Designing a minibinder against an HTH asnC-type domain-containing protein

This site on an HTH asnC-type domain-containing protein poses a mixed chemical problem. A strand edge offers backbone hydrogen bonds, the surface beside it is largely hydrophobic, and charged side chains lie around the rim. A binder has to cover nonpolar surface without stranding polar groups away from water.

Target sequence: MDDSRLDRTDLAILAALQVDGRITNAELAERVNLSPSACLRRVQRLESTGVIAGYAAWVDPAKVGLGLQAFVRVQLARHDAEAIADFSRQVNTWDEIVACHALTGDMDYLLQVVVRDLEHFSRFLLDRLLQGNAVADVNSSFVLRAVKQTRRLALDHLV

Starting binder: GRRIRIQVDVPAEQEDRFLRFLRLGRDLMRRMRERGFTVFEPELAFLLDPEGRPYYQANYFFER

In silico complex, binder last:
Amino acid sequence: MDDSRLDRTDLAILAALQVDGRITNAELAERVNLSPSACLRRVQRLESTGVIAGYAAWVDPAKVGLGLQAFVRVQLARHDAEAIADFSRQVNTWDEIVACHALTGDMDYLLQVVVRDLEHFSRFLLDRLLQGNAVADVNSSFVLRAVKQTRRLALDHLV
Amino acid sequence: GRRIRIQVDVPAEQEDRFLRFLRLGRDLMRRMRERGFTVFEPELAFLLDPEGRPYYQANYFFER
């Protein structure tokens, strides 16, 4: 129903916002060669149509005492609808988990876990993930080094 | 059964952090044993990553 066609100016706006979400409308308008009012209307449309999904600060976990990141692969013991729904519900209550993806393959879920240290990870493992009998197998790997992390999407395919 | 694998990887320049992880890993092993898991000997290694940088690795294995 809605026209989702983006033009080159829309892409320039998105590129600038992905780099600096706090850019002022005046600076953004200047960069994309629009009047401030025209720029504002375009940004508001990108927000209202959901092309811009939101704004948030990106916090460095290490600088706030969250010095351990792990990717945790999980296999459930049961795969009926109730077991899946219960696991999903529990995951959404656990603040240690910053992402959870259902995957194809030999494991059901990949969790991204961010905690202070190994002691915190151990409590998460024992008191949350392994509580009860829902989880059959766990395979965790700690992040050695972040080689690349970005929230920016390349948009070249749209032009 | 339930199979748990925890892989700890620490850059070689952070040796003190790795030594702290080994102490905490012994505590984890004790707590897992108290919860009825079979606890295996950790596998320790000194390795190179794909870019040739050295790192320490510890693998912990538990089964119940």

The 64-residue binder pairs its first strand with the target's edge and lays its first helix against a target helix. Structures and binding outcomes here are all computed predictions, untested by experiment. Each variant is compared with the template, meaning the best design so far.

1. When isoleucine 6 is mutated to glutamate, predicted affinity falls sharply. In the binder's first strand, Ile6 rests against the target's Phe121 and Phe142, whereas the glutamate variant cannot be placed on the target with confidence. The likely cause is the cost of burying a charge against aromatic rings. Isoleucine stays.

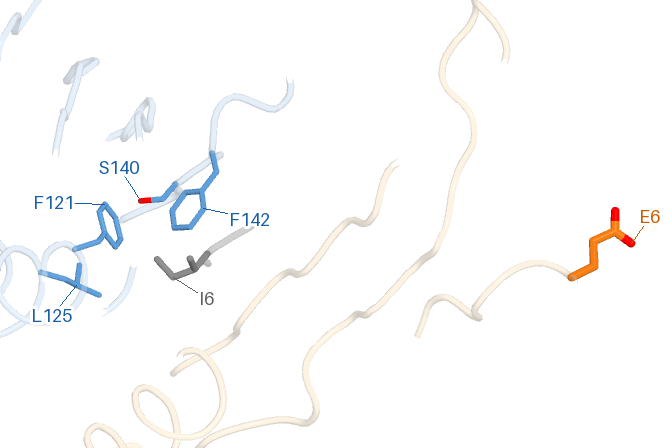
Isoleucine 6 (gray) to glutamate (orange), with the variant laid onto the earlier pose and target Phe121, Leu125, Ser140 and Phe142 in blue. Each close-up shows one of several predicted models, with close polar atoms joined by dashes; the text goes by what most predictions agree on, which may be fewer bonds.

2. The valine 10 to tyrosine variant is expected to be less able to bind. Either side chain at this first-strand position only grazes target Leu144. Elsewhere, binder Phe21 gains contact with target Leu118, but binder Arg17 loses its hydrogen bond to the target's Gly67 backbone. The larger ring may disturb the fit nearby, and valine is kept.

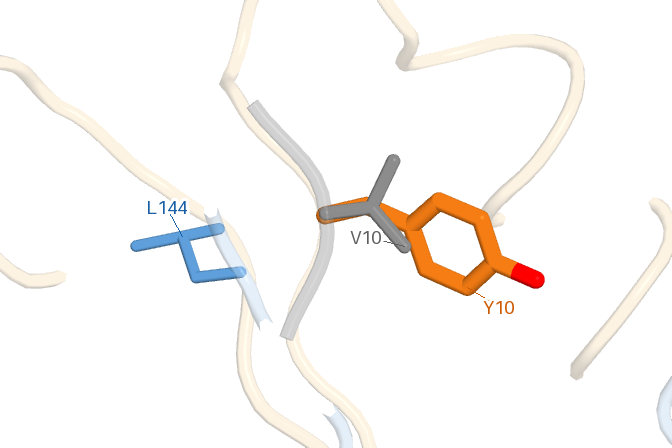
Valine 10 to tyrosine, shown with target Leu144.

3. For tyrosine 55 to glutamine, the predicted effect on binding is unfavorable. From the binder's third strand, the ring lies against target Leu144, which glutamine scarcely reaches. Binder Arg53 also stops packing against target Arg145. New contacts elsewhere, including binder Asp49 with Leu144, apparently fail to replace the aromatic cover, so tyrosine remains.

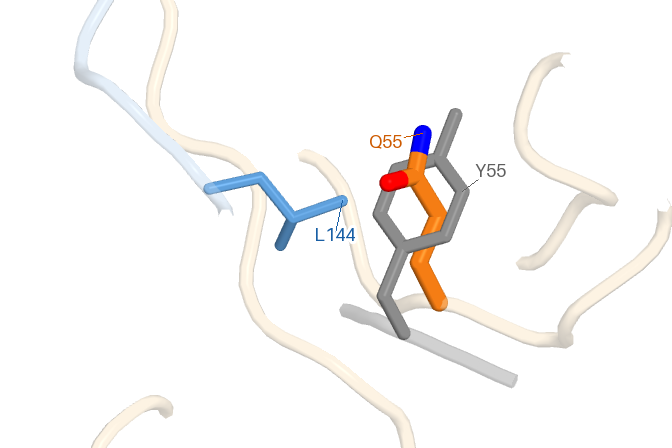
Tyrosine 55 to glutamine, shown with target Leu144.

4. With methionine 32 changed to isoleucine, the binder is predicted to bind much like the template. Both hydrophobic residues reach target Leu126 from the first helix. Gains elsewhere, such as binder Phe21 against target Leu68 and Leu118, may offset losses such as binder Ile4 against target Leu125. The template is unchanged.

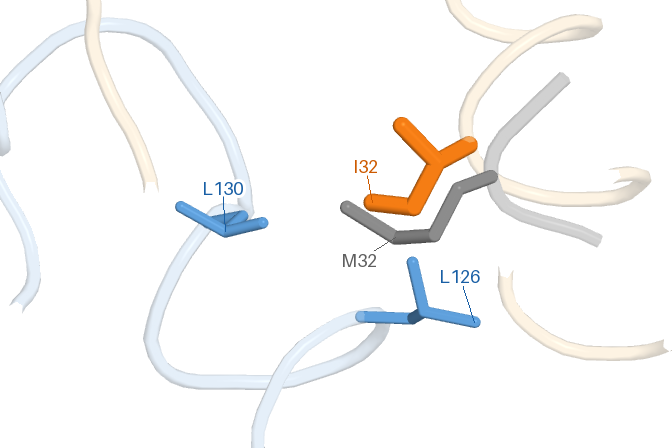
Methionine 32 to isoleucine, with target Leu126 and Leu130.

5. When phenylalanine 21 becomes tyrosine, predicted affinity rises greatly. On the binder's first helix, phenylalanine only brushes target Leu68, Leu118 and Phe142, while tyrosine settles against Asp117 and Leu118. Binder Arg2, Leu24 and Met32 also gain contacts with target Ala136, Glu119 and Leu130, respectively. A ring with a polar tip plausibly suits this border between hydrophobic and acidic surface, although no hydrogen bond from the hydroxyl is evident. This variant becomes the template.

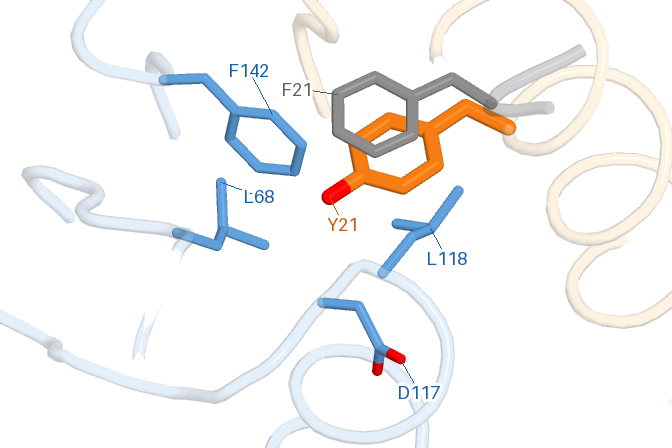
Phenylalanine 21 to tyrosine, with target Leu68, Asp117, Leu118 and Phe142.

6. The leucine 24 to glutamine variant is expected to be better able to bind. One helical turn from binder Tyr21, leucine leans on target Leu118 and Glu119. Glutamine keeps those contacts and hydrogen-bonds to both backbones, while also packing against and hydrogen-bonding to target Asp117. Tyr21 gains contact with target Phe142 as well. The amide probably satisfies polar groups at the start of the target helix that leucine can only cover. The template now carries both Tyr21 and Gln24.

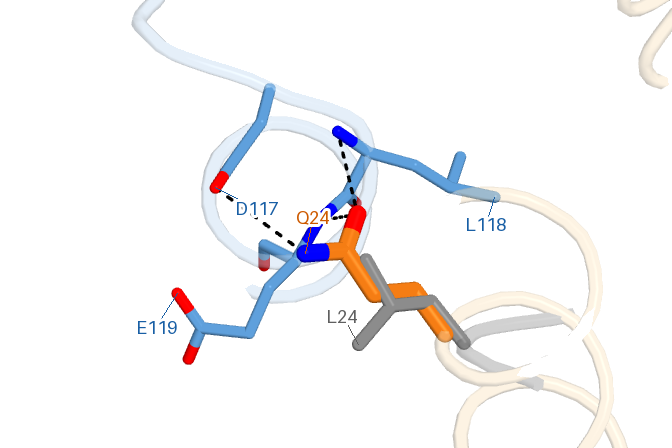
Leucine 24 to glutamine, with target Asp117, Leu118 and Glu119.

7. The computed effect of isoleucine 4 to valine is neutral. This first-strand side chain nestles among target Leu125, Leu130 and Val138 in either form. Valine is also hydrophobic and beta-branched, which may explain why the missing carbon matters little. Ile4 is retained.

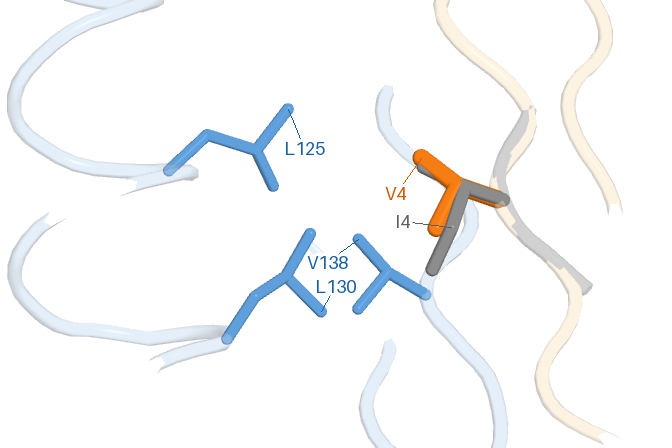
Isoleucine 4 to valine, with target Leu125, Leu130 and Val138.

8. With isoleucine 6 mutated to glutamate in the current template, modelled binding is far looser. Isoleucine here contacts target Phe121, Leu125 and Phe142, but glutamate finds no lasting partner. Binder Ile4 also loses target Leu125, and binder Gln24 loses its hydrogen bond and packing with target Asp117. A charge in this hydrophobic patch seems to unsettle the wider interface, and the mutation is dropped.

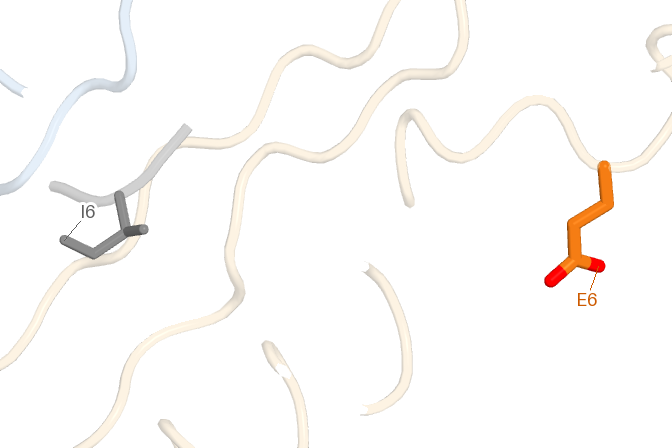
Isoleucine 6 to glutamate, with the earlier binder laid onto the new pose.

9. When arginine 3 is changed to histidine, predicted affinity holds. This first-strand residue keeps its backbone hydrogen bonds to target Ala136, Asp137 and Val138, and histidine adds a side-chain bond to Asp137. The main chain appears to do most of the work, so the extra bond brings no clear benefit. Arg3 stays.

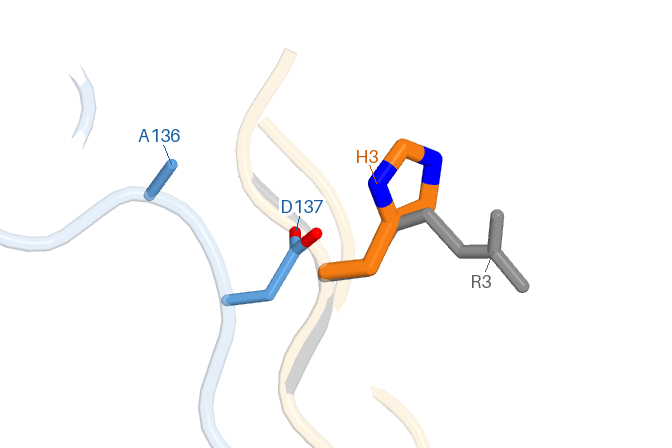
Arginine 3 to histidine, with target Ala136 and Asp137.

10. The tyrosine 21 to histidine variant is predicted to bind less well. In this template, tyrosine spans target Leu68, Asp117, Leu118 and Phe142, while histidine keeps only Leu118. Its smaller, more polar ring probably cannot fill the same space, and Tyr21 is kept.

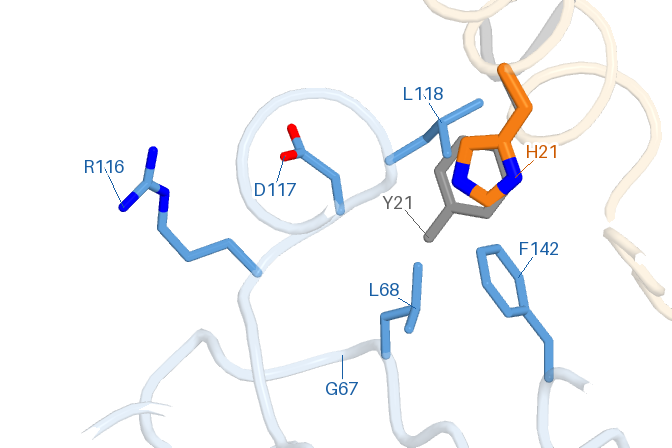
Tyrosine 21 to histidine, with target residues including Leu68, Asp117, Leu118 and Phe142.

11. For isoleucine 6 to valine, the prediction is neutral. Valine gives up target Leu125 but still meets Phe121 and Phe142, and binder Arg5 gains a backbone hydrogen bond to target Ser140. Set beside the glutamate variants, this suggests that nonpolar character matters more here than exact size. The template keeps isoleucine.

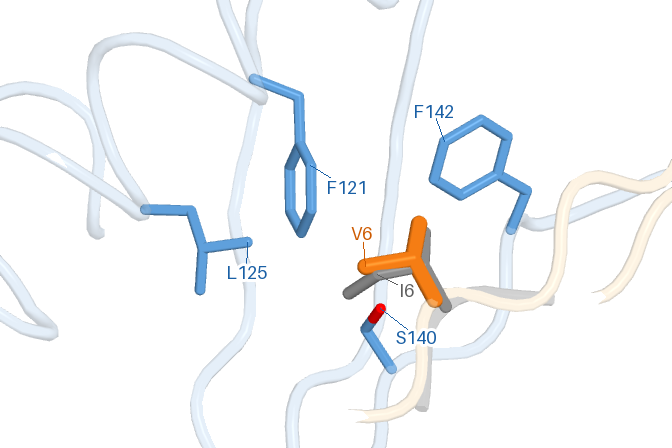
Isoleucine 6 to valine, with target Phe121, Leu125, Ser140 and Phe142.

12. With arginine 31 changed to methionine, modelled binding is about as tight as the template's. Both side chains extend from the first helix onto target Leu126, suggesting that arginine contributes through its hydrocarbon stem more than its charge. Binder Gln24 loses its packing against target Asp117 at no evident cost. The mutation is not carried forward.

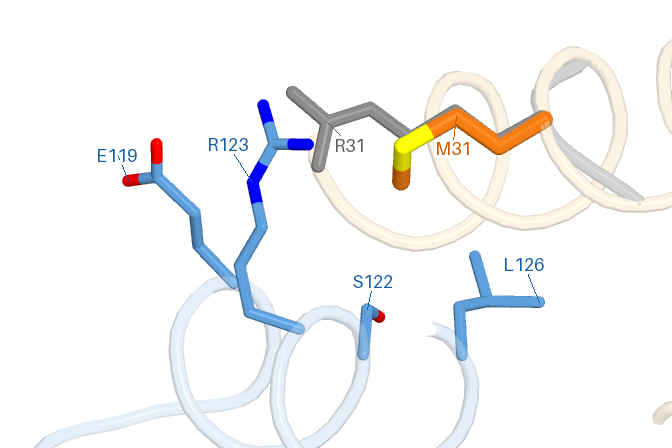
Arginine 31 to methionine, with target Glu119, Ser122, Arg123 and Leu126.

13. When glutamine 7 becomes leucine, computed affinity stays roughly level. Both residues pair with target Ser140 and Phe142 backbone to backbone. Such strand pairing uses no side-chain atoms, which likely explains the tolerance. Gln7 remains.

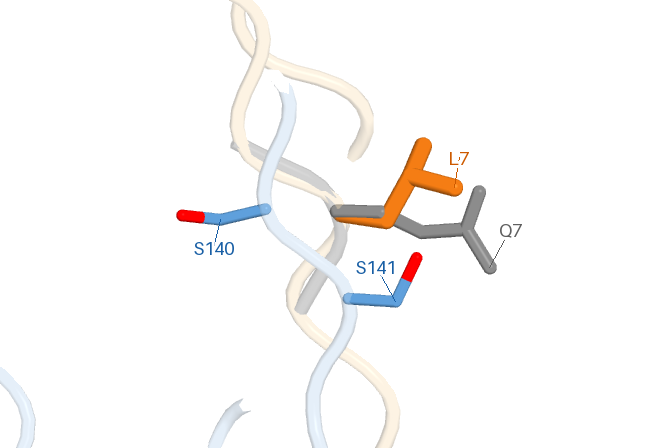
Glutamine 7 to leucine, with target Ser140 and Ser141.

14. The arginine 53 to glutamine variant is expected to bind about equally well. On the binder's third strand, arginine presses against target Arg145, bringing like charges together. Glutamine removes that repulsion but also most of the contact, and the two effects may cancel. The template stands.

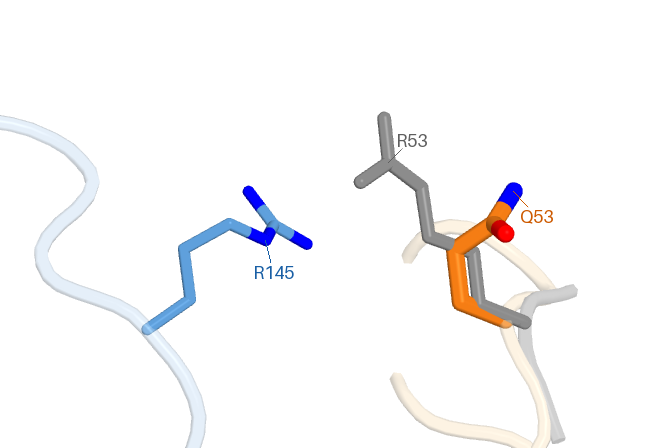
Arginine 53 to glutamine, shown with target Arg145.

15. The predicted effect of arginine 2 to glutamine is neutral. At the start of the first strand, arginine hydrogen-bonds to the backbones of target Leu130, Gly132 and Val135 and touches Ala136. Glutamine keeps only the Val135 bond, and binder Arg3 and Gln24 also lose some contact. The contacts do not explain why these losses cost so little. Arg2 is retained.

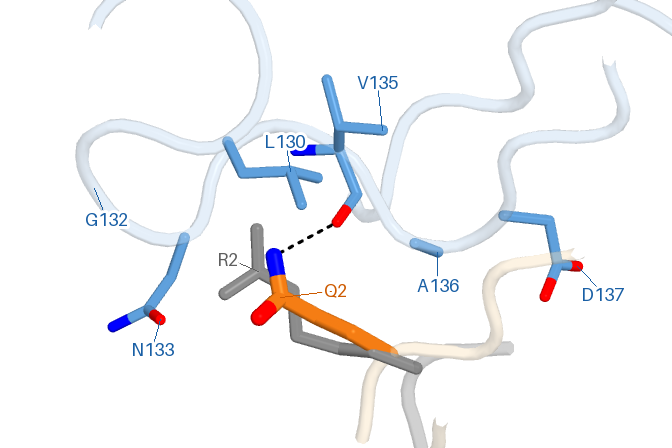
Arginine 2 to glutamine, with target residues including Leu130, Gly132, Val135 and Ala136.

16. With glycine 1 mutated to lysine, predicted binding is close to the template's. Either terminal residue only skims target Ala136 and Asp137, and lysine forms no salt bridge, presumably staying in solvent. Binder Gln24 loses packing against target Asp117 without apparent penalty. Glycine stays.

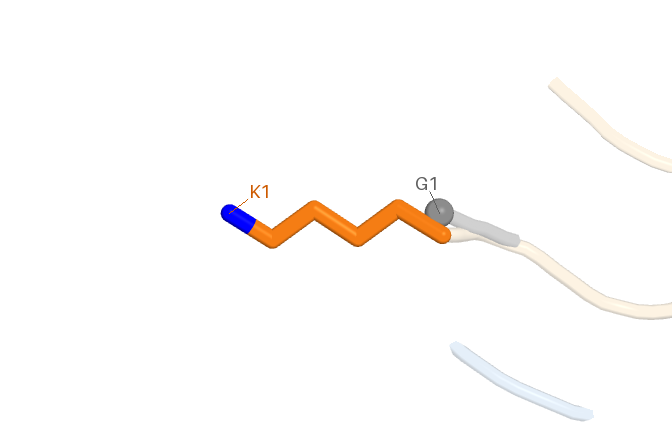
Glycine 1 to lysine, in close-up.

17. When phenylalanine 37 is changed to isoleucine, predicted affinity hardly moves. The ring, in a binder loop, lightly touches target Leu130, while isoleucine makes no persistent contact. Binder Arg2 and Arg3 lose hydrogen bonds to the target backbone at Leu130, Gly132 and Ala136. New bonds from binder Arg5 to target Asn139 and from binder Arg64 to the Leu130 backbone may compensate. Phe37 is kept.

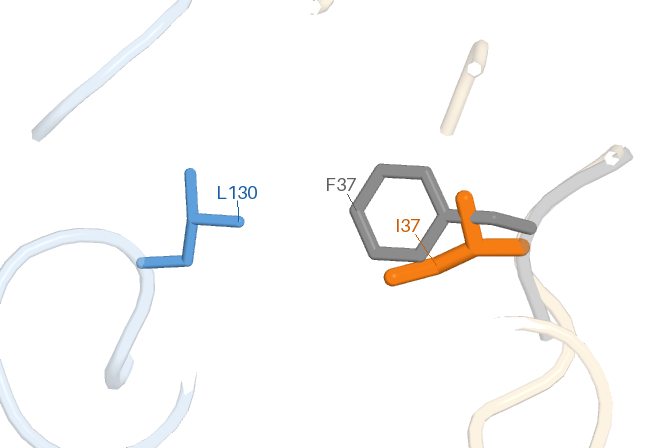
Phenylalanine 37 to isoleucine, shown with target Leu130.

18. The tyrosine 21 to arginine variant is expected to be less able to bind. Arginine reaches target Leu68 and Leu118 but loses Asp117 and Phe142, and binder Gln24 loses its bond to the target's Glu119 backbone. No salt bridge to Asp117 appears, and a flexible charged chain seems a poor substitute for the ring. Tyrosine stays.

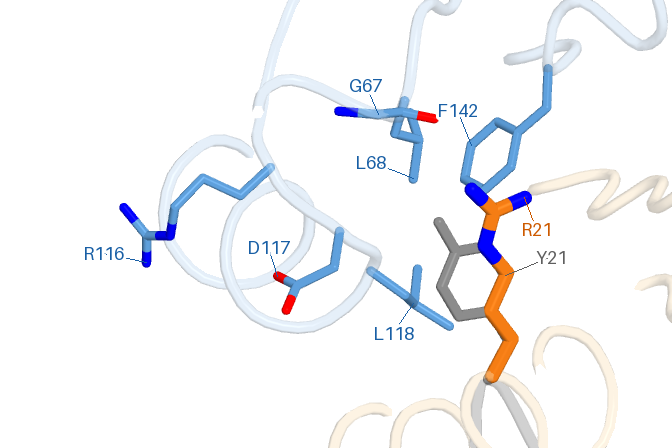
Tyrosine 21 to arginine, with target residues including Leu68, Asp117, Leu118 and Phe142.

The best design overall is variant 6, which combines phenylalanine 21 to tyrosine with leucine 24 to glutamine. It is predicted to bind far better than the starting binder, and its interface is modelled with confidence.

Final binder: GRRIRIQVDVPAEQEDRFLRYLRQGRDLMRRMRERGFTVFEPELAFLLDPEGRPYYQANYFFER

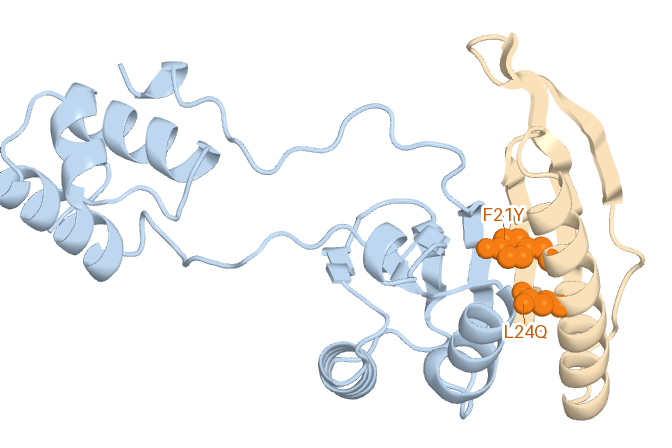
The final complex, with the target pale blue, the binder pale orange and the side chains that differ from the start as orange spheres.

For this target, the predictions favor a binder strand paired along target Ala136 to Phe142, with hydrophobic side chains at binder positions 4 and 6, where isoleucine or valine serves. Binder positions 3 and 7 appear to act mainly through their backbones. On the binder helix, they favor tyrosine at 21, reaching from target Leu68 and Phe142 to Asp117, and glutamine at 24, hydrogen-bonding to target Asp117 through Glu119. Binder positions 31 and 32 accept different side chains that offer nonpolar surface to target Leu126, while the ring of binder Tyr55 is worth keeping against target Leu144. The predictions argue against tyrosine at binder position 10, against phenylalanine, histidine or arginine at 21, and most strongly against the charge of glutamate at 6.